# An antibody interface with a bacterial ubiquitin-like domain

The target is a ubiquitin-like domain-containing protein from the Terrabacteria group, possibly represented here by a single domain. The site under study spans strands near the start of the chain, their neighboring loops and a helix, and it mixes charged side chains with hydrophobic ones. The binder is an antibody Fv, made of heavy and light variable domains.

Target sequence: MSATATPSKVRLFLEDHTGNKRREARVAAEAPVRELVPAVITALGLPTTDPRGRPQHYHLAYENRQLQMEETLEAAGVVEGATLTVVPEMTAG

Starting design: VH: EVQLVQSGAEVKKPGESLKISCKGSGYNVLYYFIGWVRQMPGKGLEWMGIIYFLRSSTRYSPSFQGQVTISADKSISTAYLQWSSLKASDTAMYYCAREAFLSDAFDFWGQGTLVTVSS VL: DIQMTQSPSSLSASVGDRVTITCRASQSIGSYLNWYQQKPGKAPKLLIYAASYLQSGVPSRFSGSGSGTDFTLTISSLQPEDFATYYCQQYKSEVKTFGQGTKVEVK

Computed backbone of the complex, before any changes:
């Protein structure tokens, strides 16, 4: 007899890089950052264009480390109650 | 557009088996949970359990543990609810619903599958 | 299991009325509460999540409040399309539970 293991969602906080926008979330620990970024942009109401009208790109940071797009929250060591920061990427020239 | 499309209505007799389906489209199903909700005639909503597509892992309400099986086929983006031996008390509407990516709220629902079990 | 009790079980109201529906949890659930609307013959529709956040596309006349054990859904000015049954749902535990429902009927 086997029981299917139930995946845990991790409770975490999402905030923008200024700290002015903050929101609690519950997310599957195996979700890759690539799937999280657009959801977080929408959840925090962040701009999708920069002041010049070009696309605004973002990454997630955890404890001052930029998370890689293919990295999962579990692999990044994101624990219950953690804060992820959405950081706008500077346009390289 | 996100859609959950359920299989059609079923009329069965007690003791028969049944497997109903819920096909998702318009989103990447792997990272989402699909839940099943029962609504008996004239009654409220009952959470039956959930499945996480990526791992096919499940959790059941204690009221439904051992009474039904929740499963998924990732290759066709489909979740299933299944009985090995139906009872007349299984007569109900059955909904599938998707949990939102950032919360446990059911943000999209299937149209429902009416299951009637009678002699 | 965490039990969810809604009040009232049904109510009669007229278009333009302010309607409040309450939901009480058997133990503290923080703000882990959703509200759904269901019209006859239709699937439920998410209105409010996390006790107070309005789902995209839901009219602003709907609002949710509360934390802990006592929660309220408010419709500030009832519209004809708002006659329906409303359900709360807790998600504090991994086993979710719904309230028994509140039917809002034409007076």
């Amino acid at each position: 007899m086997s029981a299917t293991a139930t995946p845990s969602k991790v409770r975490l906080f999402l905030e923008d890089h200024t700290g002015n926008k903050r929101r609690e979330a519950r997310v599957a620990a195996e979700a890759p950052v690539r799937e999280l970024v657009p959801a977080v942009i929408t959840a925090l109401g962040l701009p999708t264009t920069d002041p010049r009208g070009r696309p605004q790109h973002y990454h997630l940071a955890y404890e001052n480390r930029q998370l890689q797009m293919e990295e999962t929250l579990e692999a990044a060591g994101v624990v219950e109650g953690a804060t992820l920061t959405v950081v706008p990427e500077m346009t390289a020239g | 557009e996100v859609q959950l499309v359920q299989s059609g209505a079923e009329v069965k007799k007690p003791g028969e088996s049944l497997k109903i389906s819920c096909k998702g489209s318009g989103y990447n199903v792997l990272y989402y949970f699909i839940g099943w909700v029962r609504q008996m005639p004239g009654k409220g909503l009952e959470w039956m359990g959930i499945i996480y597509f990526l791992r096919s892992s499940t959790r059941y309400s204690p009221s439904f543990q051992g009474q039904v099986t929740i499963s998924a086929d990732k290759s066709i983006s489909t979740a299933y609810l299944q009985w090995s031996s139906l009872k007349a008390s299984d007569t109900a509407m059955y909904y599938c619903a998707r949990e939102a990516f950032l919360s446990d709220a059911f943000d999209f629902w299937g149209q429902g599958t009416l299951v009637t079990v009678s002699s | 299991d965490i039990q969810m009790t809604q009040s009232p079980s049904s109510l009669s109201a007229s278009v333009g009325d302010r309607v409040t529906i309450t939901c009480r949890a058997s133990q503290s659930i923080g703000s882990y509460l959703n509200w759904y609307q269901q019209k006859p013959g239709k699937a439920p529709k998410l209105l409010i999540y996390a006790a107070s956040y309005l789902q995209s596309g839901v009219p602003s006349r709907f609002s949710g409040s509360g934390s802990g054990t006592d929660f309220t859904l408010t419709i500030s000015s009832l519209q004809p399309e708002d006659f329906a049954t409303y359900y709360c749902q807790q998600y504090k535990s991994e086993v979710k539970t719904f309230g028994q429902g509140t039917k809002v009927e034409v007076k």

Structures and changes in binding both come from a model's assessment of each variant's interface, and none is measured. Numbering runs sequentially along each chain rather than following an antibody scheme. Antibody residues are marked heavy or light, and unmarked residues belong to the target. Each variant is built on and compared with the baseline, the best design up to that point.

## CDR-H3 and the strand beside it

The first variant changes heavy threonine 58 to lysine, heavy glutamate 99 to valine and heavy leucine 102 to isoleucine. Heavy Thr58 grazes Thr4, heavy Glu99 forms a salt bridge with Lys9, and heavy Leu102 packs against Leu14, Ala25 and Ala39 while its backbone hydrogen-bonds to that of Arg26. Predicted affinity falls sharply. The isoleucine keeps these contacts and adds Ala43, but the lysine finds no partner, the valine only brushes Lys9, and heavy Ser103 loses its backbone bond to Arg26. Leaving Lys9 without that countercharge is a plausible cost.

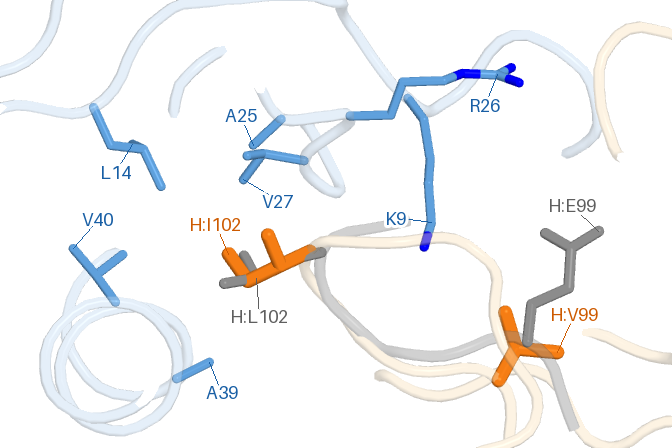
Heavy leucine 102 to isoleucine and glutamate 99 to valine near Lys9, Leu14 and Arg26, with old side chains gray, new ones orange and target residues blue. Only one of the repeated predictions is pictured each time, with dashes for its possible hydrogen bonds; the text follows the consensus of the predictions, so the two can differ.

The next mutations are heavy phenylalanine 101 to isoleucine, heavy serine 103 to glycine and light serine 31 to threonine. Heavy Phe101 lies against Ala31, Glu35, Leu36 and Ala39, heavy Ser103 makes backbone hydrogen bonds to Lys9 and Arg26, and light Ser31 has no stable contact. The modelled interaction gets stronger, and all three mutations enter the baseline. The isoleucine packs only on Leu36, the glycine preserves the backbone bonds, and the threonine stays unengaged. Heavy Leu102 now reaches Val40, and heavy Arg59 hydrogen-bonds to Thr6. Smaller side chains may let CDR-H3 settle more comfortably, although no single mutation can be credited.

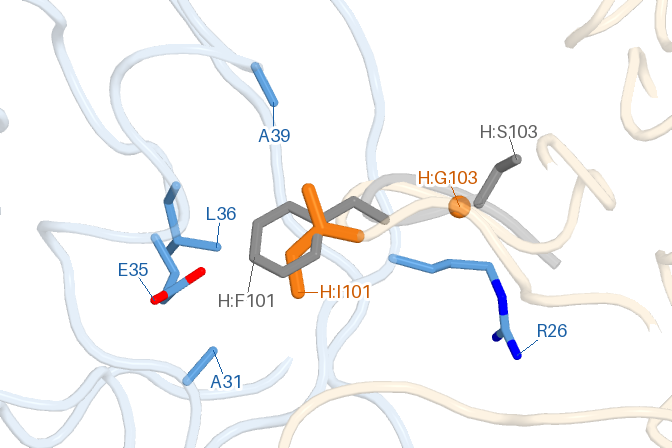
Heavy phenylalanine 101 to isoleucine and serine 103 to glycine, with Arg26, Ala31, Glu35, Leu36 and Ala39.

## The charged residues of the site

Heavy tyrosine 52 to threonine is combined with heavy leucine 54 to serine and light tyrosine 32 to phenylalanine. Heavy Tyr52 packs on Ala28 and Glu30 and hydrogen-bonds to the latter, heavy Leu54 also touches Glu30, and light Tyr32 both packs on and hydrogen-bonds to Glu24. The calculation strongly disfavors this variant. The serine bonds to Glu30, but the threonine loses touch with the target, and the phenylalanine packs on Arg11 and Glu24 without a hydrogen bond. Heavy Leu102 also loses its backbone bond to Arg26. Removing tyrosine hydroxyls from the glutamates probably contributes.

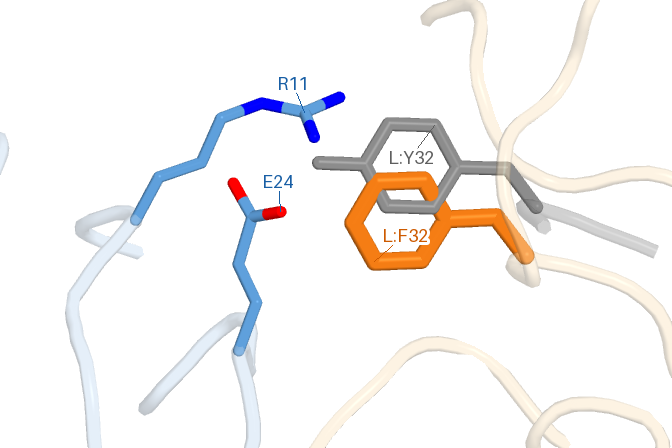
Light tyrosine 32 to phenylalanine beside Arg11 and Glu24.

Another variant takes heavy glutamate 99 to serine, heavy aspartate 104 to histidine and light tyrosine 32 to leucine. Both acids form salt bridges with Lys9, heavy Asp104 also pairs with Arg26, and light Tyr32 bonds to Glu24. The predicted effect is strongly negative. The model cannot place the antibody with confidence, so new contacts cannot be described. Withdrawing both acids from Lys9 at once is one possible cause.

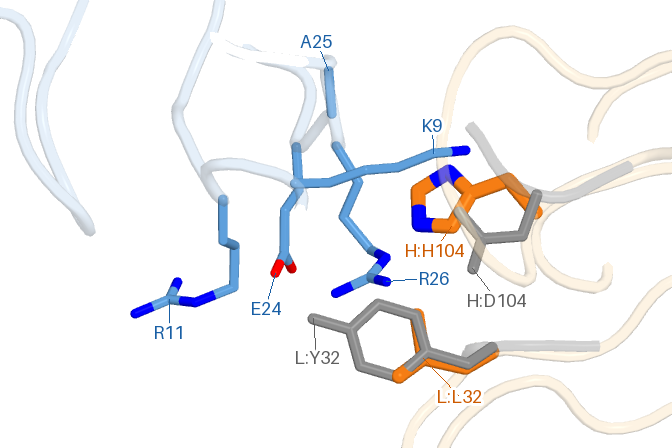
Heavy aspartate 104 to histidine and light tyrosine 32 to leucine, laid onto the earlier design's pose near Lys9, Glu24 and Arg26.

Heavy tyrosine 31 to serine is then paired with heavy glutamate 99 to tryptophan. The tyrosine covers Glu30, Ala31, Pro32 and Glu35, and the glutamate pairs with Lys9. This combination is predicted to weaken binding greatly, and again no reliable binding geometry emerges. Serine presumably cannot cover the same surface, while tryptophan puts bulk where a complementary charge was.

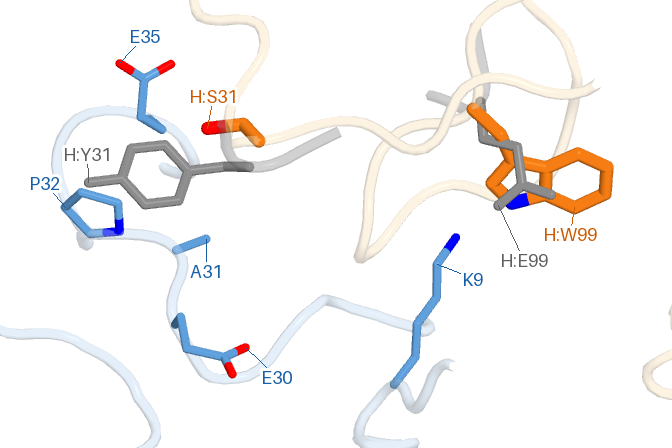
Heavy tyrosine 31 to serine and glutamate 99 to tryptophan, laid onto the earlier design's pose near Lys9, Pro32 and Glu35.

## The heavy-chain loops from Pro7 to the helix

Three heavy-chain mutations follow: phenylalanine 33 to aspartate, leucine 54 to proline and serine 56 to proline. Heavy Phe33 rests on Pro7 and Lys9, heavy Leu54 rests on Glu30, and heavy Ser56 has no steady partner. The modelled interaction becomes much weaker. Despite its charge, the aspartate hardly meets Lys9, and heavy Pro54 only skims Glu30, while heavy Pro56 makes no contact. Heavy Tyr52 leaves Ala28 and heavy Arg59 releases Thr6, suggesting that the lost ring or the two prolines unsettle CDR-H2.

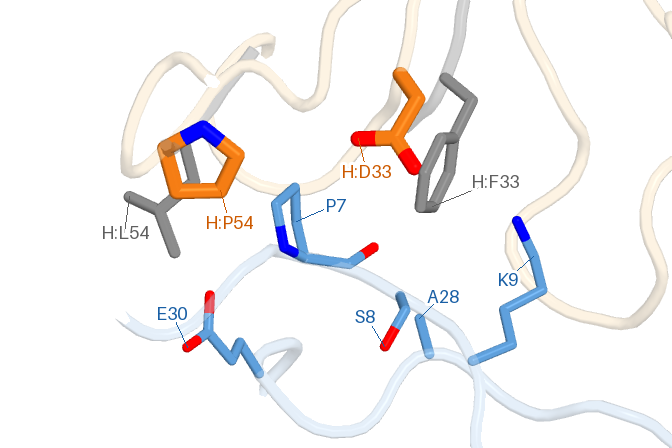
Heavy phenylalanine 33 to aspartate and leucine 54 to proline, with Pro7, Lys9 and Glu30.

In CDR-H3, heavy alanine 100 to threonine accompanies heavy leucine 102 to isoleucine. The alanine lightly touches Lys9, while the leucine packs among Leu14, Ala25, Ala39 and Val40 and pairs with the Arg26 backbone. Predicted affinity falls. The threonine gains a backbone bond to Lys9, but the isoleucine trades Ala25 for Val27 and loses the Arg26 pairing, and heavy Tyr52 loses its hydrogen bond to Glu30. Both variants with this isoleucine lose a CDR-H3 backbone bond to Arg26, so branching close to the main chain may distort the loop.

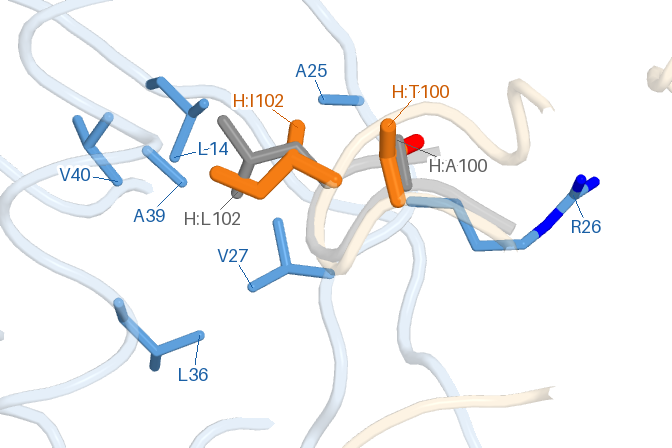
Heavy leucine 102 to isoleucine and alanine 100 to threonine, with Leu14, Ala25, Arg26, Val27 and Val40.

Within CDR-H2, the mutations are heavy tyrosine 52 to alanine, serine 57 to tyrosine and threonine 58 to valine. Heavy Tyr52 engages Ala28 and Glu30, heavy Ser57 touches Pro7, and heavy Thr58 brushes the target's N-terminal segment. A large loss of predicted affinity follows. The new tyrosine spreads over Ala5, Thr6 and Pro7, but neither the alanine nor the valine holds a contact. Extra packing at the edge apparently cannot replace what is lost around Glu30.

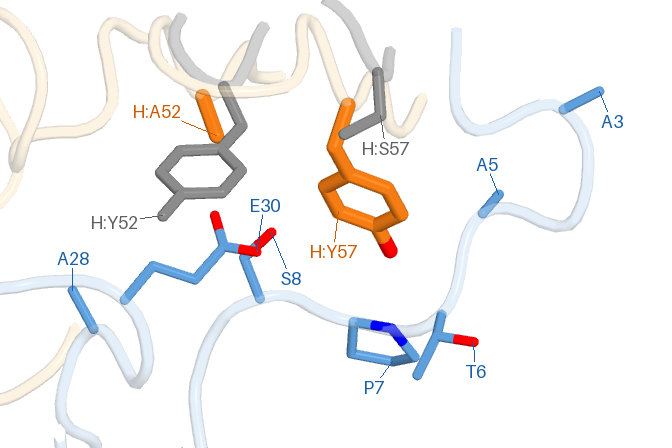
Heavy serine 57 to tyrosine and tyrosine 52 to alanine, with Ala5, Thr6, Pro7, Ala28 and Glu30.

## Around Arg26 and Glu30

Heavy leucine 54 to phenylalanine is tested with heavy aspartate 104 to proline. The leucine packs on Glu30, and the aspartate lies against Arg26 and forms salt bridges with it and Lys9. The calculation favors the pair, which is carried into the baseline. The phenylalanine still packs on Glu30, and the proline stays against Arg26 without the salt bridges. Heavy Ala100 gains a backbone bond to Lys9, light Tyr32 packs on Arg26, and light Lys96 no longer sits near that like-charged residue. Proline may hold CDR-H3 in a suitable shape while heavy Glu99 continues to balance Lys9.

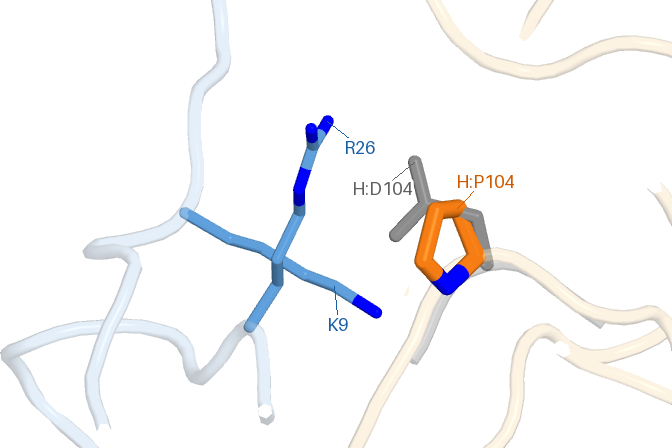
Heavy aspartate 104 to proline beside Lys9 and Arg26.

The following variant changes heavy phenylalanine 53 to proline, heavy arginine 55 to lysine and light lysine 92 to glycine. Heavy Phe53 has no regular contact, heavy Arg55 forms a salt bridge with Glu30, and light Lys92 grazes Arg26. Predicted affinity is essentially unchanged, so the baseline stands. The new lysine keeps the bridge and packs on Glu30, while the proline and glycine make no contact. Preserving the positive charge seems sufficient here.

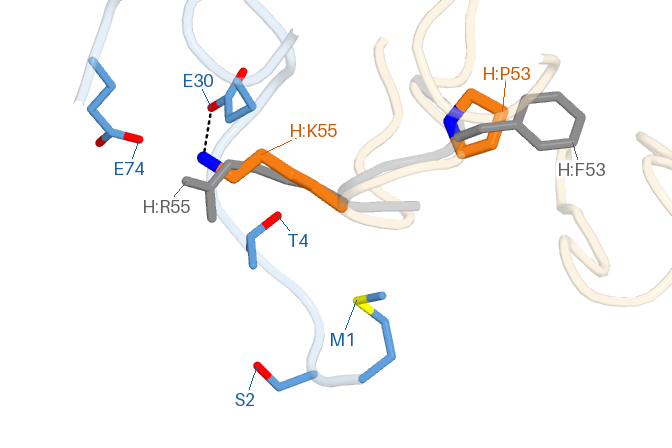
Heavy arginine 55 to lysine and phenylalanine 53 to proline, with Glu30, Glu74 and the target's N-terminal residues.

Heavy arginine 55 to lysine next appears with heavy tyrosine 52 to phenylalanine and heavy leucine 102 to phenylalanine. The arginine and tyrosine make polar contacts with Glu30, and the leucine occupies the hydrophobic patch between strands and helix. The predicted effect is large and negative. The lysine retains its bridge, and heavy Phe52 keeps its packing but cannot hydrogen-bond. Heavy Phe102 extends to Val27, Leu36 and Ala43, while heavy Pro104 comes off Arg26. The missing hydroxyl, crowding by the larger residue, or both may be responsible.

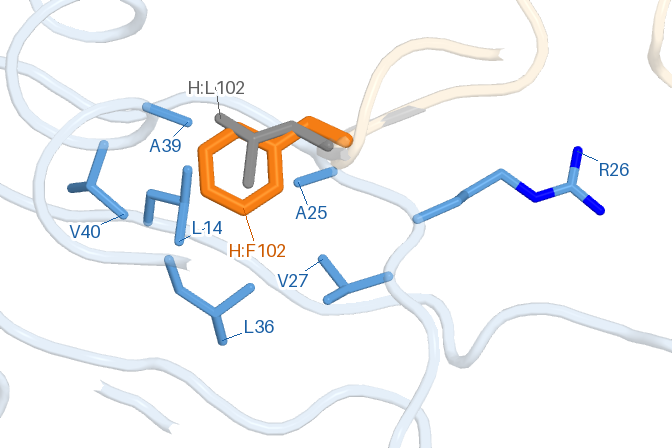
Heavy leucine 102 to phenylalanine among Leu14, Ala25, Val27, Leu36, Ala39 and Val40.

## CDR-H2 and CDR-L3

Heavy arginine 55 to lysine, at the Glu30 salt bridge, is also combined with light lysine 96 to tyrosine, at a position now without steady contact. The modelled interaction stays about as strong, and neither mutation is kept. The bridge persists and the tyrosine remains unengaged. Light Tyr32 gains a hydrogen bond to Arg26 while heavy Gly103 loses one to Lys9, shifts that may roughly cancel.

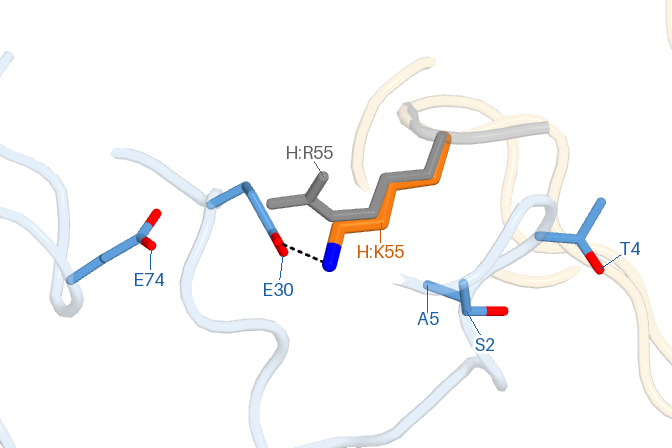
Heavy arginine 55 to lysine near Glu30 and Glu74.

A related variant returns heavy phenylalanine 54 to leucine, alongside heavy arginine 55 to lysine and light lysine 92 to glycine. Both heavy residues contact Glu30, and light Lys92 lies at the fringe of Arg26. The calculation shows no clear preference, leaving the baseline in place. The leucine and lysine keep their hold on Glu30, and the glycine touches nothing. This suggests, without isolating it, that heavy Pro104 supplies more of the earlier gain than heavy Phe54.

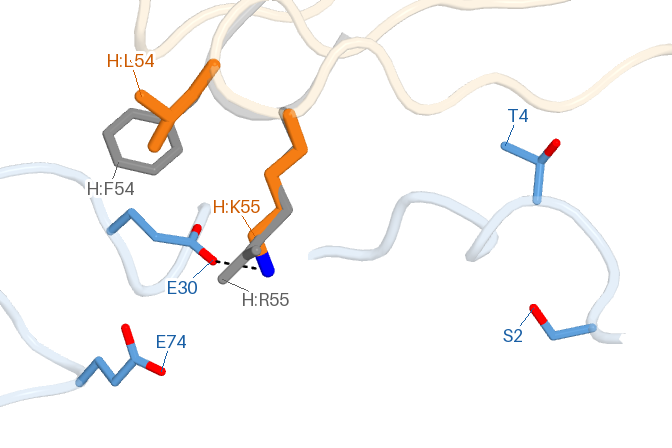
Heavy arginine 55 to lysine and phenylalanine 54 to leucine near Glu30 and Glu74.

Light glutamate 94 to serine is then tried with heavy arginine 55 to lysine. The glutamate skims Thr6, Pro7 and Ser8, and the arginine pairs with Glu30. The predicted effect is neutral, and the baseline is retained. The lysine again forms the bridge, while the serine has no lasting contact, consistent with a peripheral role for this light-chain position.

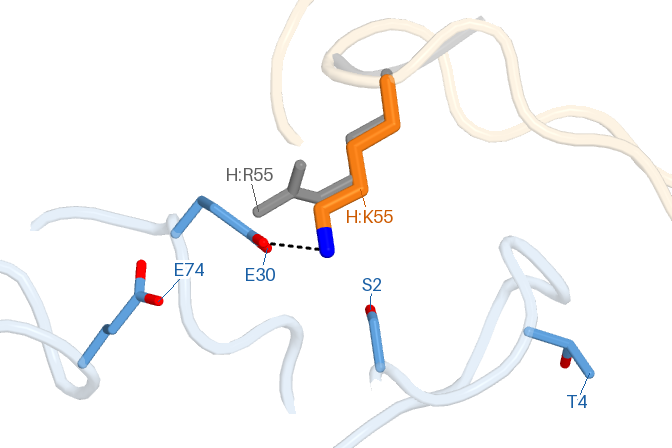
Heavy arginine 55 to lysine, with Thr4, Glu30 and Glu74.

## Across the two chains

Heavy tyrosine 52 to proline comes with heavy threonine 58 to leucine and light tyrosine 53 to histidine. The original residues respectively engage Ala28 and Glu30, brush Pro7, and pack on Arg23. Predicted affinity drops steeply. The histidine keeps its packing and adds a hydrogen bond to Arg23, but the proline and leucine are out of contact. Loss of heavy Tyr52 is the likeliest explanation.

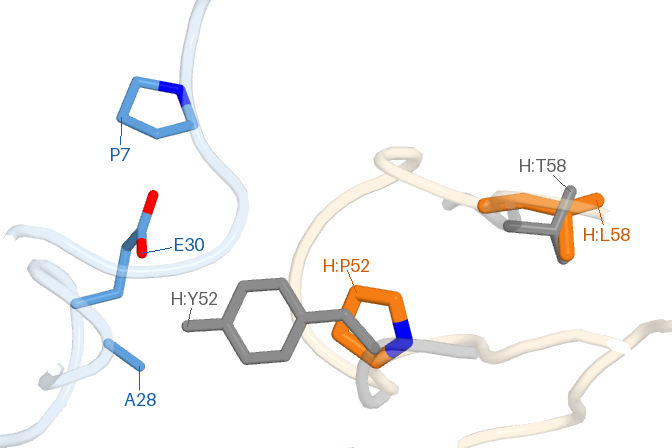
Heavy tyrosine 52 to proline and threonine 58 to leucine, with Pro7, Ala28 and Glu30.

Another set changes heavy asparagine 28 to valine, phenylalanine 33 to asparagine and tyrosine 52 to leucine. Heavy Asn28 just reaches Glu35, heavy Phe33 covers Pro7, Ser8 and Lys9, and heavy Tyr52 lies on Ala28 and Glu30. The variant is heavily disfavored by the calculation. The valine packs on Glu35, but the asparagine and leucine make only glancing contacts, and heavy Ser57 leaves Pro7. The smaller replacements probably cannot fill the space of the two rings.

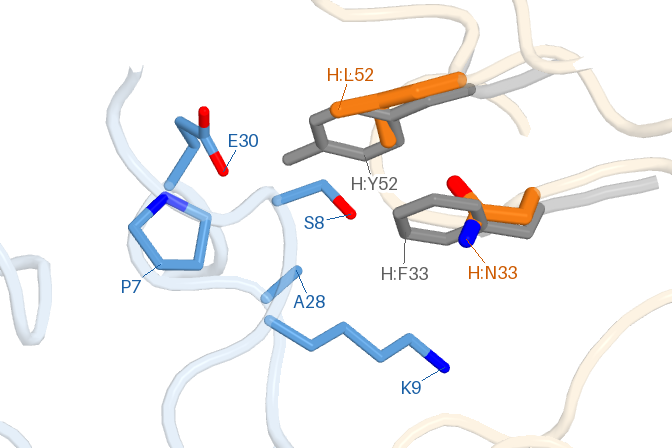
Heavy tyrosine 52 to leucine and phenylalanine 33 to asparagine, with Pro7, Ser8, Lys9, Ala28 and Glu30.

Heavy isoleucine 101 to arginine and heavy leucine 102 to threonine are joined by light tyrosine 32 to glutamate. The heavy pair meets the hydrophobic patch that includes Leu14, Leu36 and Val40, and the tyrosine contacts Glu24 and Arg26. These mutations are predicted to weaken binding severely, and the model settles on no dependable arrangement. Polar groups would suit the patch poorly, and the new glutamate could repel Glu24.

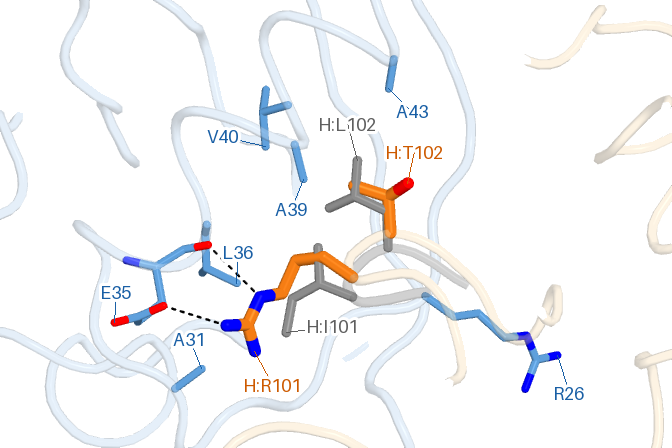
Heavy leucine 102 to threonine and isoleucine 101 to arginine, with Arg26, Leu36, Ala39 and Val40.

## What the target asks of a binder

The best design carries heavy Phe54, Ile101, Gly103 and Pro104 together with light Thr31. It is predicted to bind more strongly than the starting antibody, and its interface is modelled with confidence.

Final design: VH: EVQLVQSGAEVKKPGESLKISCKGSGYNVLYYFIGWVRQMPGKGLEWMGIIYFFRSSTRYSPSFQGQVTISADKSISTAYLQWSSLKASDTAMYYCAREAILGPAFDFWGQGTLVTVSS VL: DIQMTQSPSSLSASVGDRVTITCRASQSIGTYLNWYQQKPGKAPKLLIYAASYLQSGVPSRFSGSGSGTDFTLTISSLQPEDFATYYCQQYKSEVKTFGQGTKVEVK

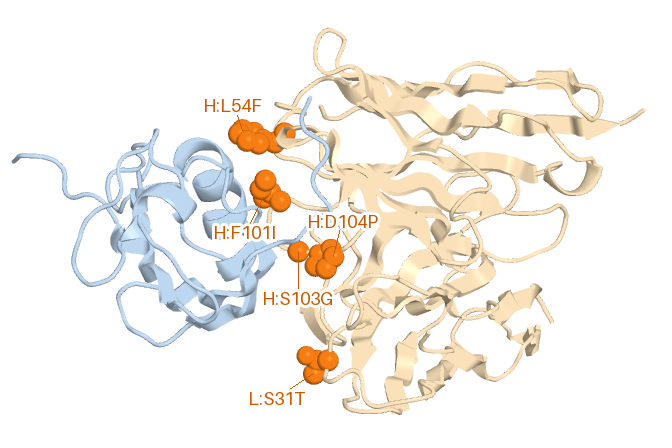
The whole final complex, with the target pale blue, the antibody pale orange and side chains that differ from the start as orange spheres.

Because every variant combines mutations, preferences at single positions remain inferences. The predictions favor a CDR-H3 that pairs with the Arg26 backbone, with leucine at heavy 102 against Leu14, Ala25, Ala39 and Val40, flanked by heavy Ile101, Gly103 and Pro104. Lys9 appears to need an acid at heavy 99, though not at heavy 104. Tyrosines at heavy 52 and light 32 offer both packing and a hydroxyl to Glu30 and Glu24, while rings at heavy 31 and 33 cover the surfaces around Pro32 and Pro7. Heavy 55 accepts arginine or lysine opposite Glu30, heavy 54 accepts leucine or phenylalanine, and light 92, 94 and 96 tolerate the changes tried.

The predictions disfavor variants that replace heavy Tyr52, heavy Glu99 or light Tyr32, shrink the CDR-H1 rings, or put a beta-branched, aromatic or polar residue at heavy 102. Additional contacts elsewhere do not make up for these changes in any variant modelled.